# Reading the interface of a minibinder for GDP-mannose pyrophosphatase

The target is a bacterial GDP-mannose pyrophosphatase.

Target sequence: MAKFDTIKQEIIHENPYWIYRKDEYLMPNDEIGNYFFVETPGSVFVIPQLDDGRFILVRQFRYLNGRFSIEFPGGGVKSENSIEDNAKKELKEEAGLIAGSFKKIGEFNPLNGVTNEICHVFFAQELRFEENSPDAGEEFSILTFNEIEIDSLIKSGELWDGMTLAAWSLYKLCIKGV

Starting binder sequence: MEEILEEIRNMSRQDLQIYAINAKRELNATGDEKEKEEIIKVAERAADEGYLPIELLDFILRKR

Predicted starting complex, target first:
Amino acid sequence: MAKFDTIKQEIIHENPYWIYRKDEYLMPNDEIGNYFFVETPGSVFVIPQLDDGRFILVRQFRYLNGRFSIEFPGGGVKSENSIEDNAKKELKEEAGLIAGSFKKIGEFNPLNGVTNEICHVFFAQELRFEENSPDAGEEFSILTFNEIEIDSLIKSGELWDGMTLAAWSLYKLCIKGV
Amino acid sequence: MEEILEEIRNMSRQDLQIYAINAKRELNATGDEKEKEEIIKVAERAADEGYLPIELLDFILRKR
């Protein structure tokens, strides 16, 4: 049995969004450890860029911290769809847009000590307005910023969402770093 | 009123599309009847002046 192998799994709580779980696992010192964590099916984030170089972000109220947040569009993965289809759906629902170009650029875990969640990050271009669909994103305002403005929002702390910070880091290194 | 109409007049096509989405969202989300009336009034005036394409006005006013 290799180090960090899972020995036993227990579901403590389950809801439509995540599972709260306890695992027993083999620690590096060959003792049995316990790990309590949140299991999710994953998440998606989309970095939508307009033809003029500006980015689309959304503004929403975050219940848990009682604050408005400026974020790239995204959400939890739903098991019926591919990861890419989930990302396209979130772009459409939150920003009202469809992309002609859609590319996965990386992934990250938003909170390694607490969850196994993997967020898949997509870069989207050739954006167009979708006129025929009901808009499910009523609580989201759509904002546009160029790259310098996004950097300034991060520097000032107005952009404070860690998942958006991570996605932006991937954009800057994976797209701009060519 | 005239300030917001001037802003709309100066919008690119992409910015008009974004405006329309935001206007529709606020119209559907607000419980304030005065705010609803103002959103509709601004969008209708912008379309009457030729600043807002009629298809975007129709989008804003269309119920879900």

All structures and binding outcomes here are computational predictions, and none has been measured.

## Helix 2 and its neighbours

The first step makes two swaps in the starting binder, N22H and F59D, and the variant shows far poorer predicted binding. The binder's N22, on helix 2, lies against target I142 and hydrogen-bonds to its backbone, while F59, on helix 4, rests on target F129 and E131. The variant cannot be placed reliably on the target. Histidine may miss the backbone bond, and aspartate would bring a negative charge toward target E131, but the two effects cannot be separated. The starting design remains the parent sequence, the best so far and the base for the next step.

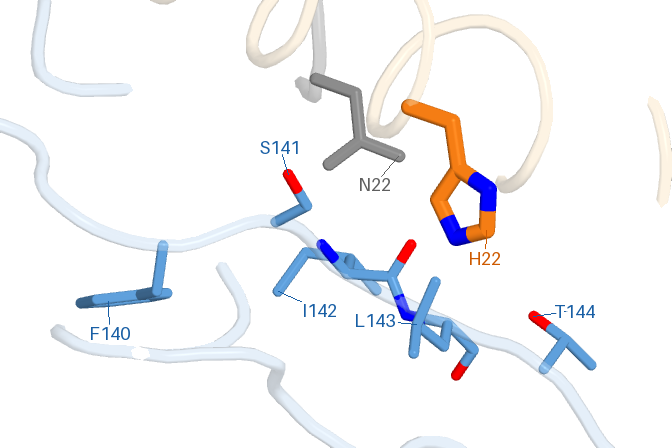
Binder swap N22H near target residues F140 to T144, with the old side chain gray, the new one orange and the target's residues blue. Throughout, dashed lines are the polar contacts of just the one model drawn; the text goes by what most predictions agree on, which may be fewer bonds.

Swapping in S12D and A29R together is expected to improve binding. On helix 2, A29 only grazes target E138, whereas arginine reaches far enough to hydrogen-bond to that residue's backbone and to target S141. In a binder loop, S12 has no lasting contact, and its replacement sits near the like charge of target D52. Arginine looks the likelier source of the gain, though this step does not isolate it. Both swaps enter the parent sequence.

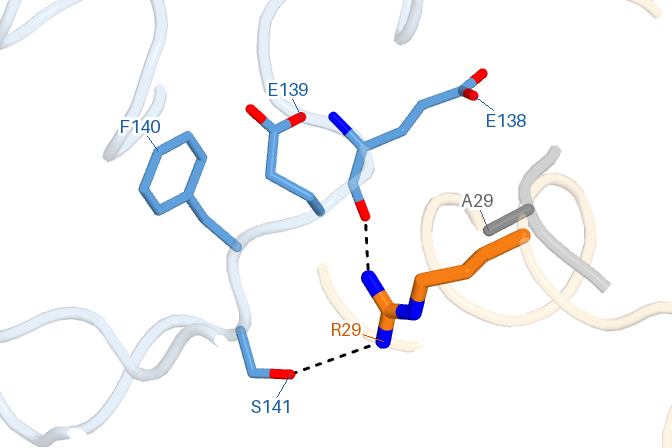
Binder swap A29R beside target E138, E139, F140 and S141.

When D15W is introduced into the parent sequence, predicted binding declines sharply. The binder's D15, early in helix 2, forms a salt bridge with R54 on a target strand, and with tryptophan there no dependable complex emerges. The probable cause is the lost charge pair, the bulk of the indole ring, or both. D15 stays.

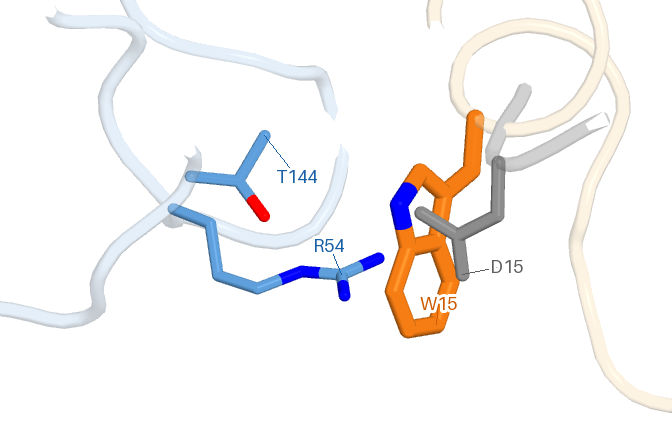
Binder swap D15W with target R54 and T144.

The next step pairs I18Y with N22H, and the modelled hold on the target is much looser. The binder's I18 nestles against target F129 and I142, one helical turn from N22 and its bond to the target backbone. The variant has no trustworthy placement. Two rings may be hard to fit where the helix lies so close to the target, but N22H has already appeared in an equally poor pair, so tyrosine cannot be singled out. Neither swap is kept.

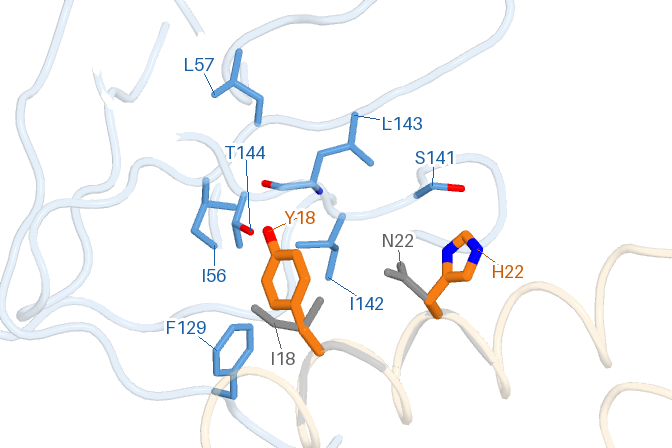
Binder swaps I18Y and N22H, overlaid on the parent's pose, near target I56, F129 and I142.

The R29Y variant shows poorer computed binding. Tyrosine leans against target E138 and E139, but the hydrogen bonds that arginine makes to the target's E138 backbone and S141 are gone. This acidic loop seems to prefer a flexible, positively charged donor to an aromatic surface. The parent sequence keeps R29.

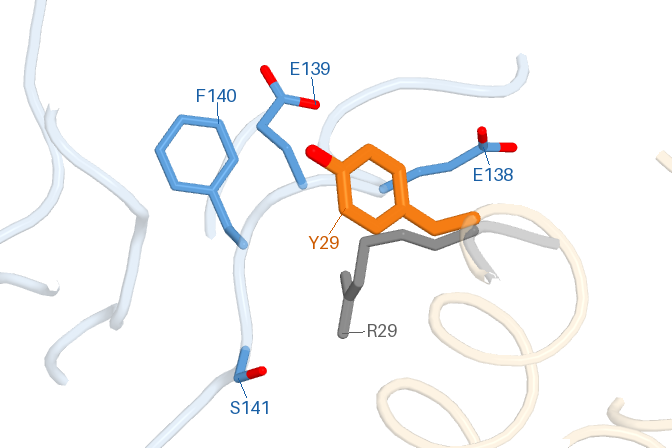
Binder swap R29Y alongside target residues E138 to S141.

## Helix 4

D58E is expected to leave binding about as it is. Neither aspartate nor glutamate at this helix 4 position makes a persistent contact with the target. The swap preserves the charge and adds only a methylene group, so there is presumably little for the target to sense. It is not carried forward.

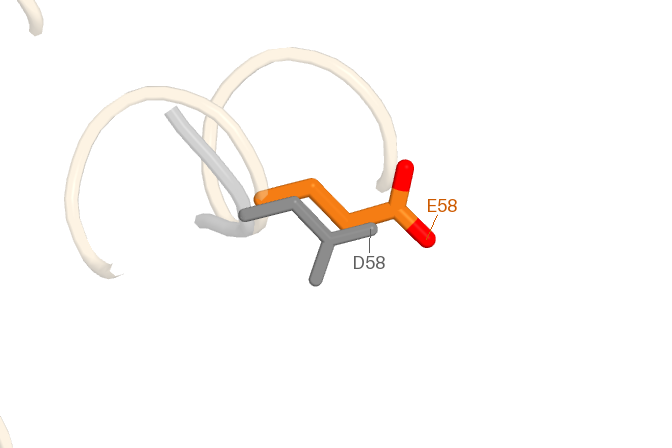
Binder swap D58E, with no target residue near enough to be drawn.

## The face of helix 2 opposite target F129 and I142

With I21K and R29L in the parent sequence, modelled binding falls steeply. The binder's I21 shares the hydrophobic patch at target F129 and I142 with I18, and R29 supplies hydrogen bonds farther along. No convincing arrangement is found for the variant. Lysine would put a charge on a nonpolar surface, and leucine's side chain cannot donate a hydrogen bond, so either could contribute. Both are dropped.

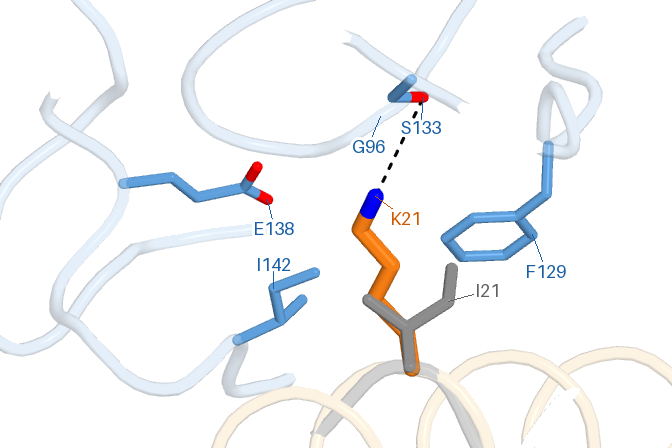
Binder swap I21K among target G96, F129, S133, E138 and I142.

The next swap is I18K alone, and the predicted grip is far looser. Isoleucine covers target F129 and I142, while the lysine variant has no well-defined position on the target. The natural inference is that this site needs a nonpolar side chain, since burying lysine's charge means stripping away its water. I18 is retained.

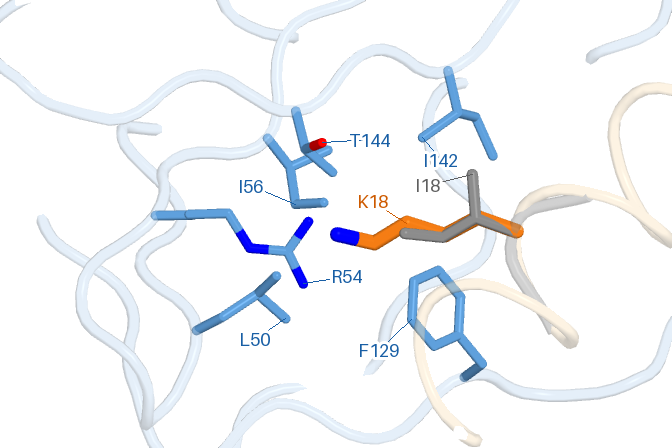
Binder swap I18K, superimposed on the parent's pose, with target L50, R54, I56, F129, I142 and T144.

The N22I variant shows much poorer predicted binding. Asparagine both touches target I142 and hydrogen-bonds to its backbone, and the isoleucine variant yields no reliable complex. Although the target's side chain is hydrophobic, its backbone still needs a polar partner, which may be why a greasy residue of similar size cannot stand in. N22 stays.

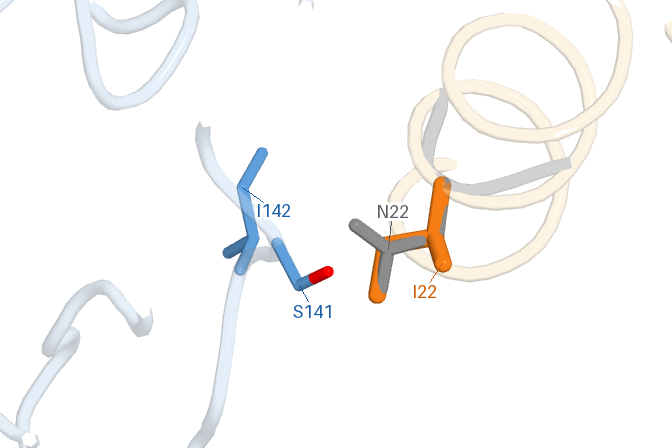
Binder swap N22I, laid onto the parent's pose, beside target S141 and I142.

## The target's acidic loop

Together, D12N and N28R are expected to leave binding essentially unchanged. In the binder's loop, N12 removes the like-charge pairing with target D52 and only brushes it and target R54. On helix 2, N28 rests on target E138, whereas R28 lies along target D135, making a salt bridge and a hydrogen bond to its backbone.

Elsewhere, binder R25 gains a salt bridge to target D135, F59 gains contact with target F129, and R62 bonds to the backbone of target E131. However, binder I18 loses target F129, and R64 loses its salt bridge to target E138. The gains and losses may simply cancel, and the parent sequence is unchanged.

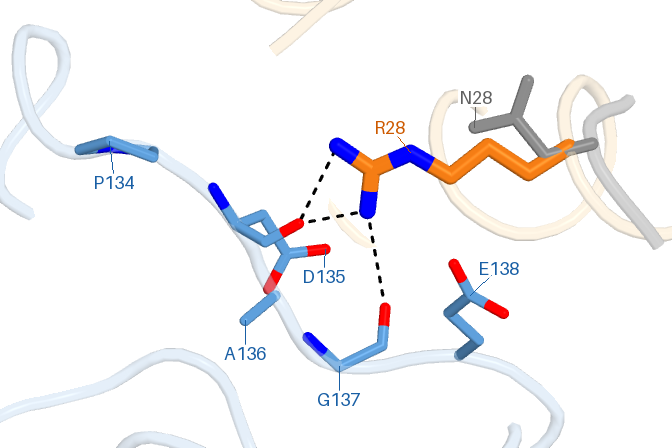
Binder swap N28R by target loop residues P134 to E138.

When Q17V and R25Y go into helix 2, computed binding declines severely. Valine keeps glutamine's contact with target F129. The binder's R25, however, hydrogen-bonds to the backbone of target E93, E94, G137 and F140, a network that tyrosine does not reproduce. It lies against target G137 and E139 to S141, with a main-chain bond to G137.

The binder also shifts: its E55 approaches the like charge of target E131, F59 meets target A136, N28 leaves target E138, and D12 moves away from target D52. Losing the arginine network is the more plausible cause, though the swaps are not separated. Neither is kept.

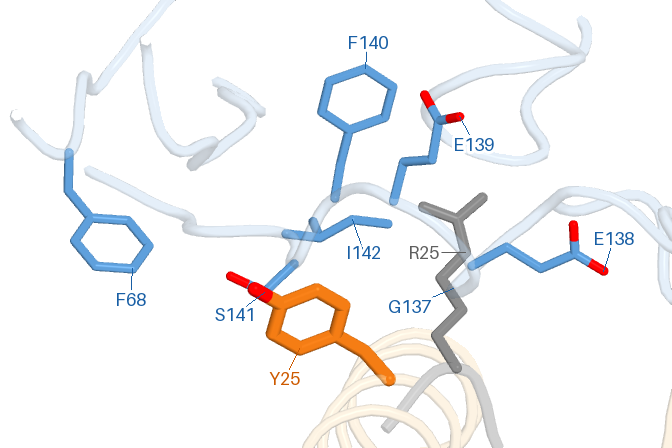
Binder swap R25Y with target F68 and residues G137 to I142.

This step combines R25W with R29I, and the predicted hold is looser. Tryptophan spreads over target F68, G137 and E139 to S141, and hydrogen bonds to the backbone of target G137 and E139 replace the R25 network. I29 loses arginine's bonds and finds no stable partner.

Again the binder shifts, bringing its I21, N22 and N28 to target A136, S141 and G137 respectively, while N28 leaves target E138 and D12 leaves target D52. The new contacts apparently fall short of what the two arginines provide, and the parent sequence keeps both.

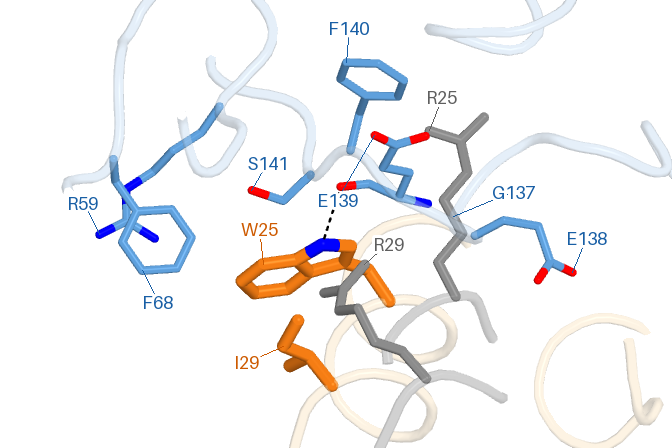
Binder swaps R25W and R29I near target R59, F68 and residues G137 to S141.

## Along helix 2, from target L50 to D135

The variant with Q14A and Q17N shows better predicted binding. Both swaps shorten side chains at the start of helix 2. Q14 only skims target L50, D52 and F129, whereas alanine settles against target L50, and N17 maintains the contact with target F129. The binder's D12 also gains a salt bridge to target R54. Smaller residues may let this end of the helix seat more snugly, though neither swap can take the credit alone. Both join the parent sequence.

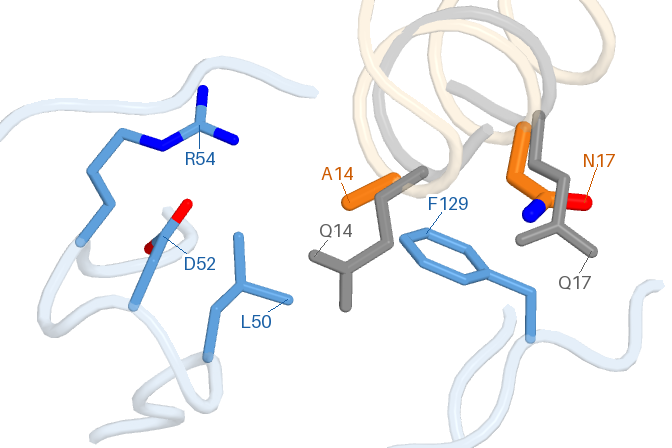
Binder swaps Q14A and Q17N with target L50, D52, R54 and F129.

K24R is expected to improve binding. Lysine at this helix 2 position has no consistent partner, but arginine forms a salt bridge with target D135. Binder R62 also pairs with that aspartate and bonds to the backbone of target S133, and R25 adds a bond to the backbone of target A136, while F59 loses contact with target E131. Since the charge is unchanged, the gain probably reflects the reach and hydrogen-bonding geometry of the guanidinium group. R24 is carried forward.

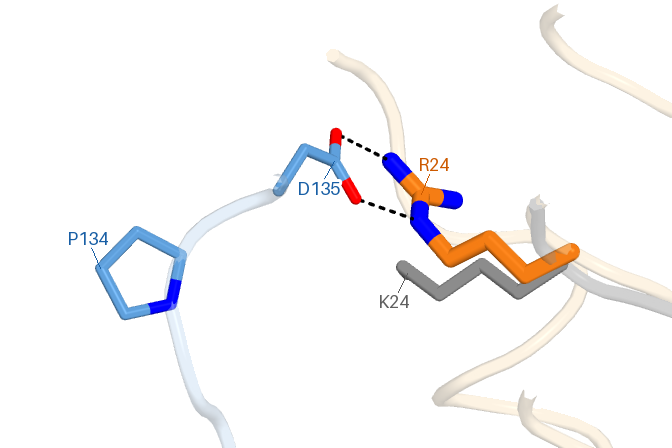
Binder swap K24R next to target P134 and D135.

Once A14L and D15H are introduced, modelled binding drops a long way. In the parent sequence, A14 sits against target L50 and D15 pairs with target R54; the variant's placement is too uncertain to read contacts from. Leucine may crowd the site, and a mostly neutral histidine would forfeit the salt bridge. The latter would agree with D15W, but it is not isolated here. Both swaps are discarded.

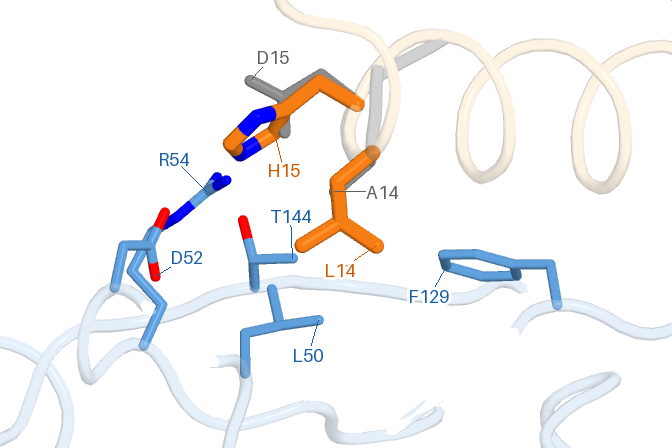
Binder swaps A14L and D15H, overlaid on the parent's pose, with target L50, D52, R54, F129 and T144.

Next come D15E and R25L, and the computed hold is far looser, with no credible bound arrangement. Glutamate preserves the charge that pairs with target R54, although its extra length could spoil the geometry. Leucine cannot supply arginine's bonds to the backbone of target E93, E94, A136, G137 and F140. That seems the greater loss, but the attribution rests on chemistry alone. The parent sequence stands.

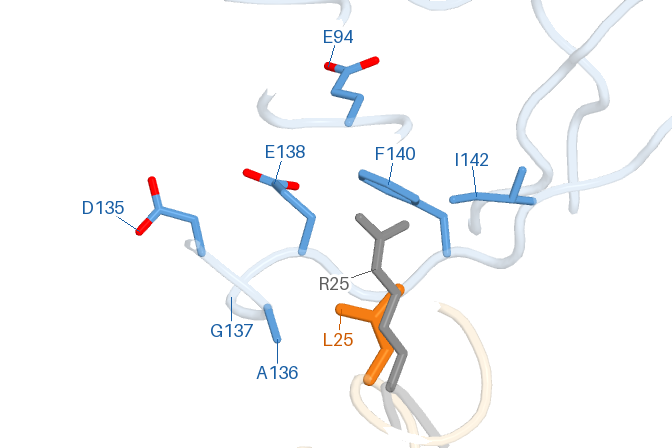
Binder swap R25L amid target E94, D135 to E138, F140 and I142.

The variant carrying I18P and F59S shows far poorer predicted binding. In the parent sequence, I18 lies against target F129 and I142, while F59 by now only grazes target S133. The variant cannot be positioned with any certainty. Proline is the stronger suspect, since it would shrink the hydrophobic contact and could distort helix 2, though serine might also disturb the binder's fold. Neither swap is adopted.

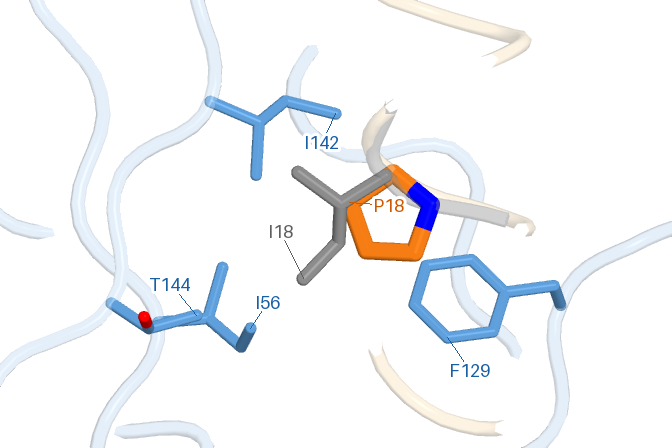
Binder swap I18P, superimposed on the parent's pose, near target I56, F129, I142 and T144.

## The whole interface

The best design overall carries S12D, Q14A, Q17N, K24R and A29R. It is predicted to bind far better than the starting design, and its interface is modelled with confidence.

Final binder sequence: MEEILEEIRNMDRADLNIYAINARRELNRTGDEKEKEEIIKVAERAADEGYLPIELLDFILRKR

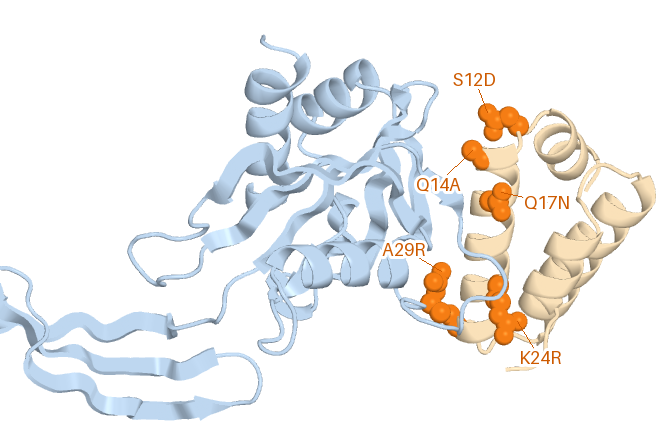
The whole final complex, with the target pale blue, the binder pale orange and the side chains that differ from the start as orange spheres.

The predictions favor an interface carried by the binder's helix 2. At its start, they favor aspartate at 15 to pair with target R54, and the compact combination of A14 and N17 against target L50 and F129. In the middle, they favor nonpolar I18 and I21 over target F129 and I142, with N22 as a polar partner for the target backbone. Toward the target's acidic loop they favor arginines: binder R24 for target D135, R25 for the backbone network, and R29 for target E138 and S141, supported by binder R62 and R64.

Single swaps argue against tryptophan at binder position 15, a positive charge at 18, a nonpolar residue at 22 and an aromatic ring at 29. Paired swaps, less decisively, warn against proline at 18, lysine at 21 and replacing R25 with a hydrophobic or aromatic residue. Overall, the predictions favor keeping the central patch nonpolar and meeting the target's exposed backbone with hydrogen-bonding side chains.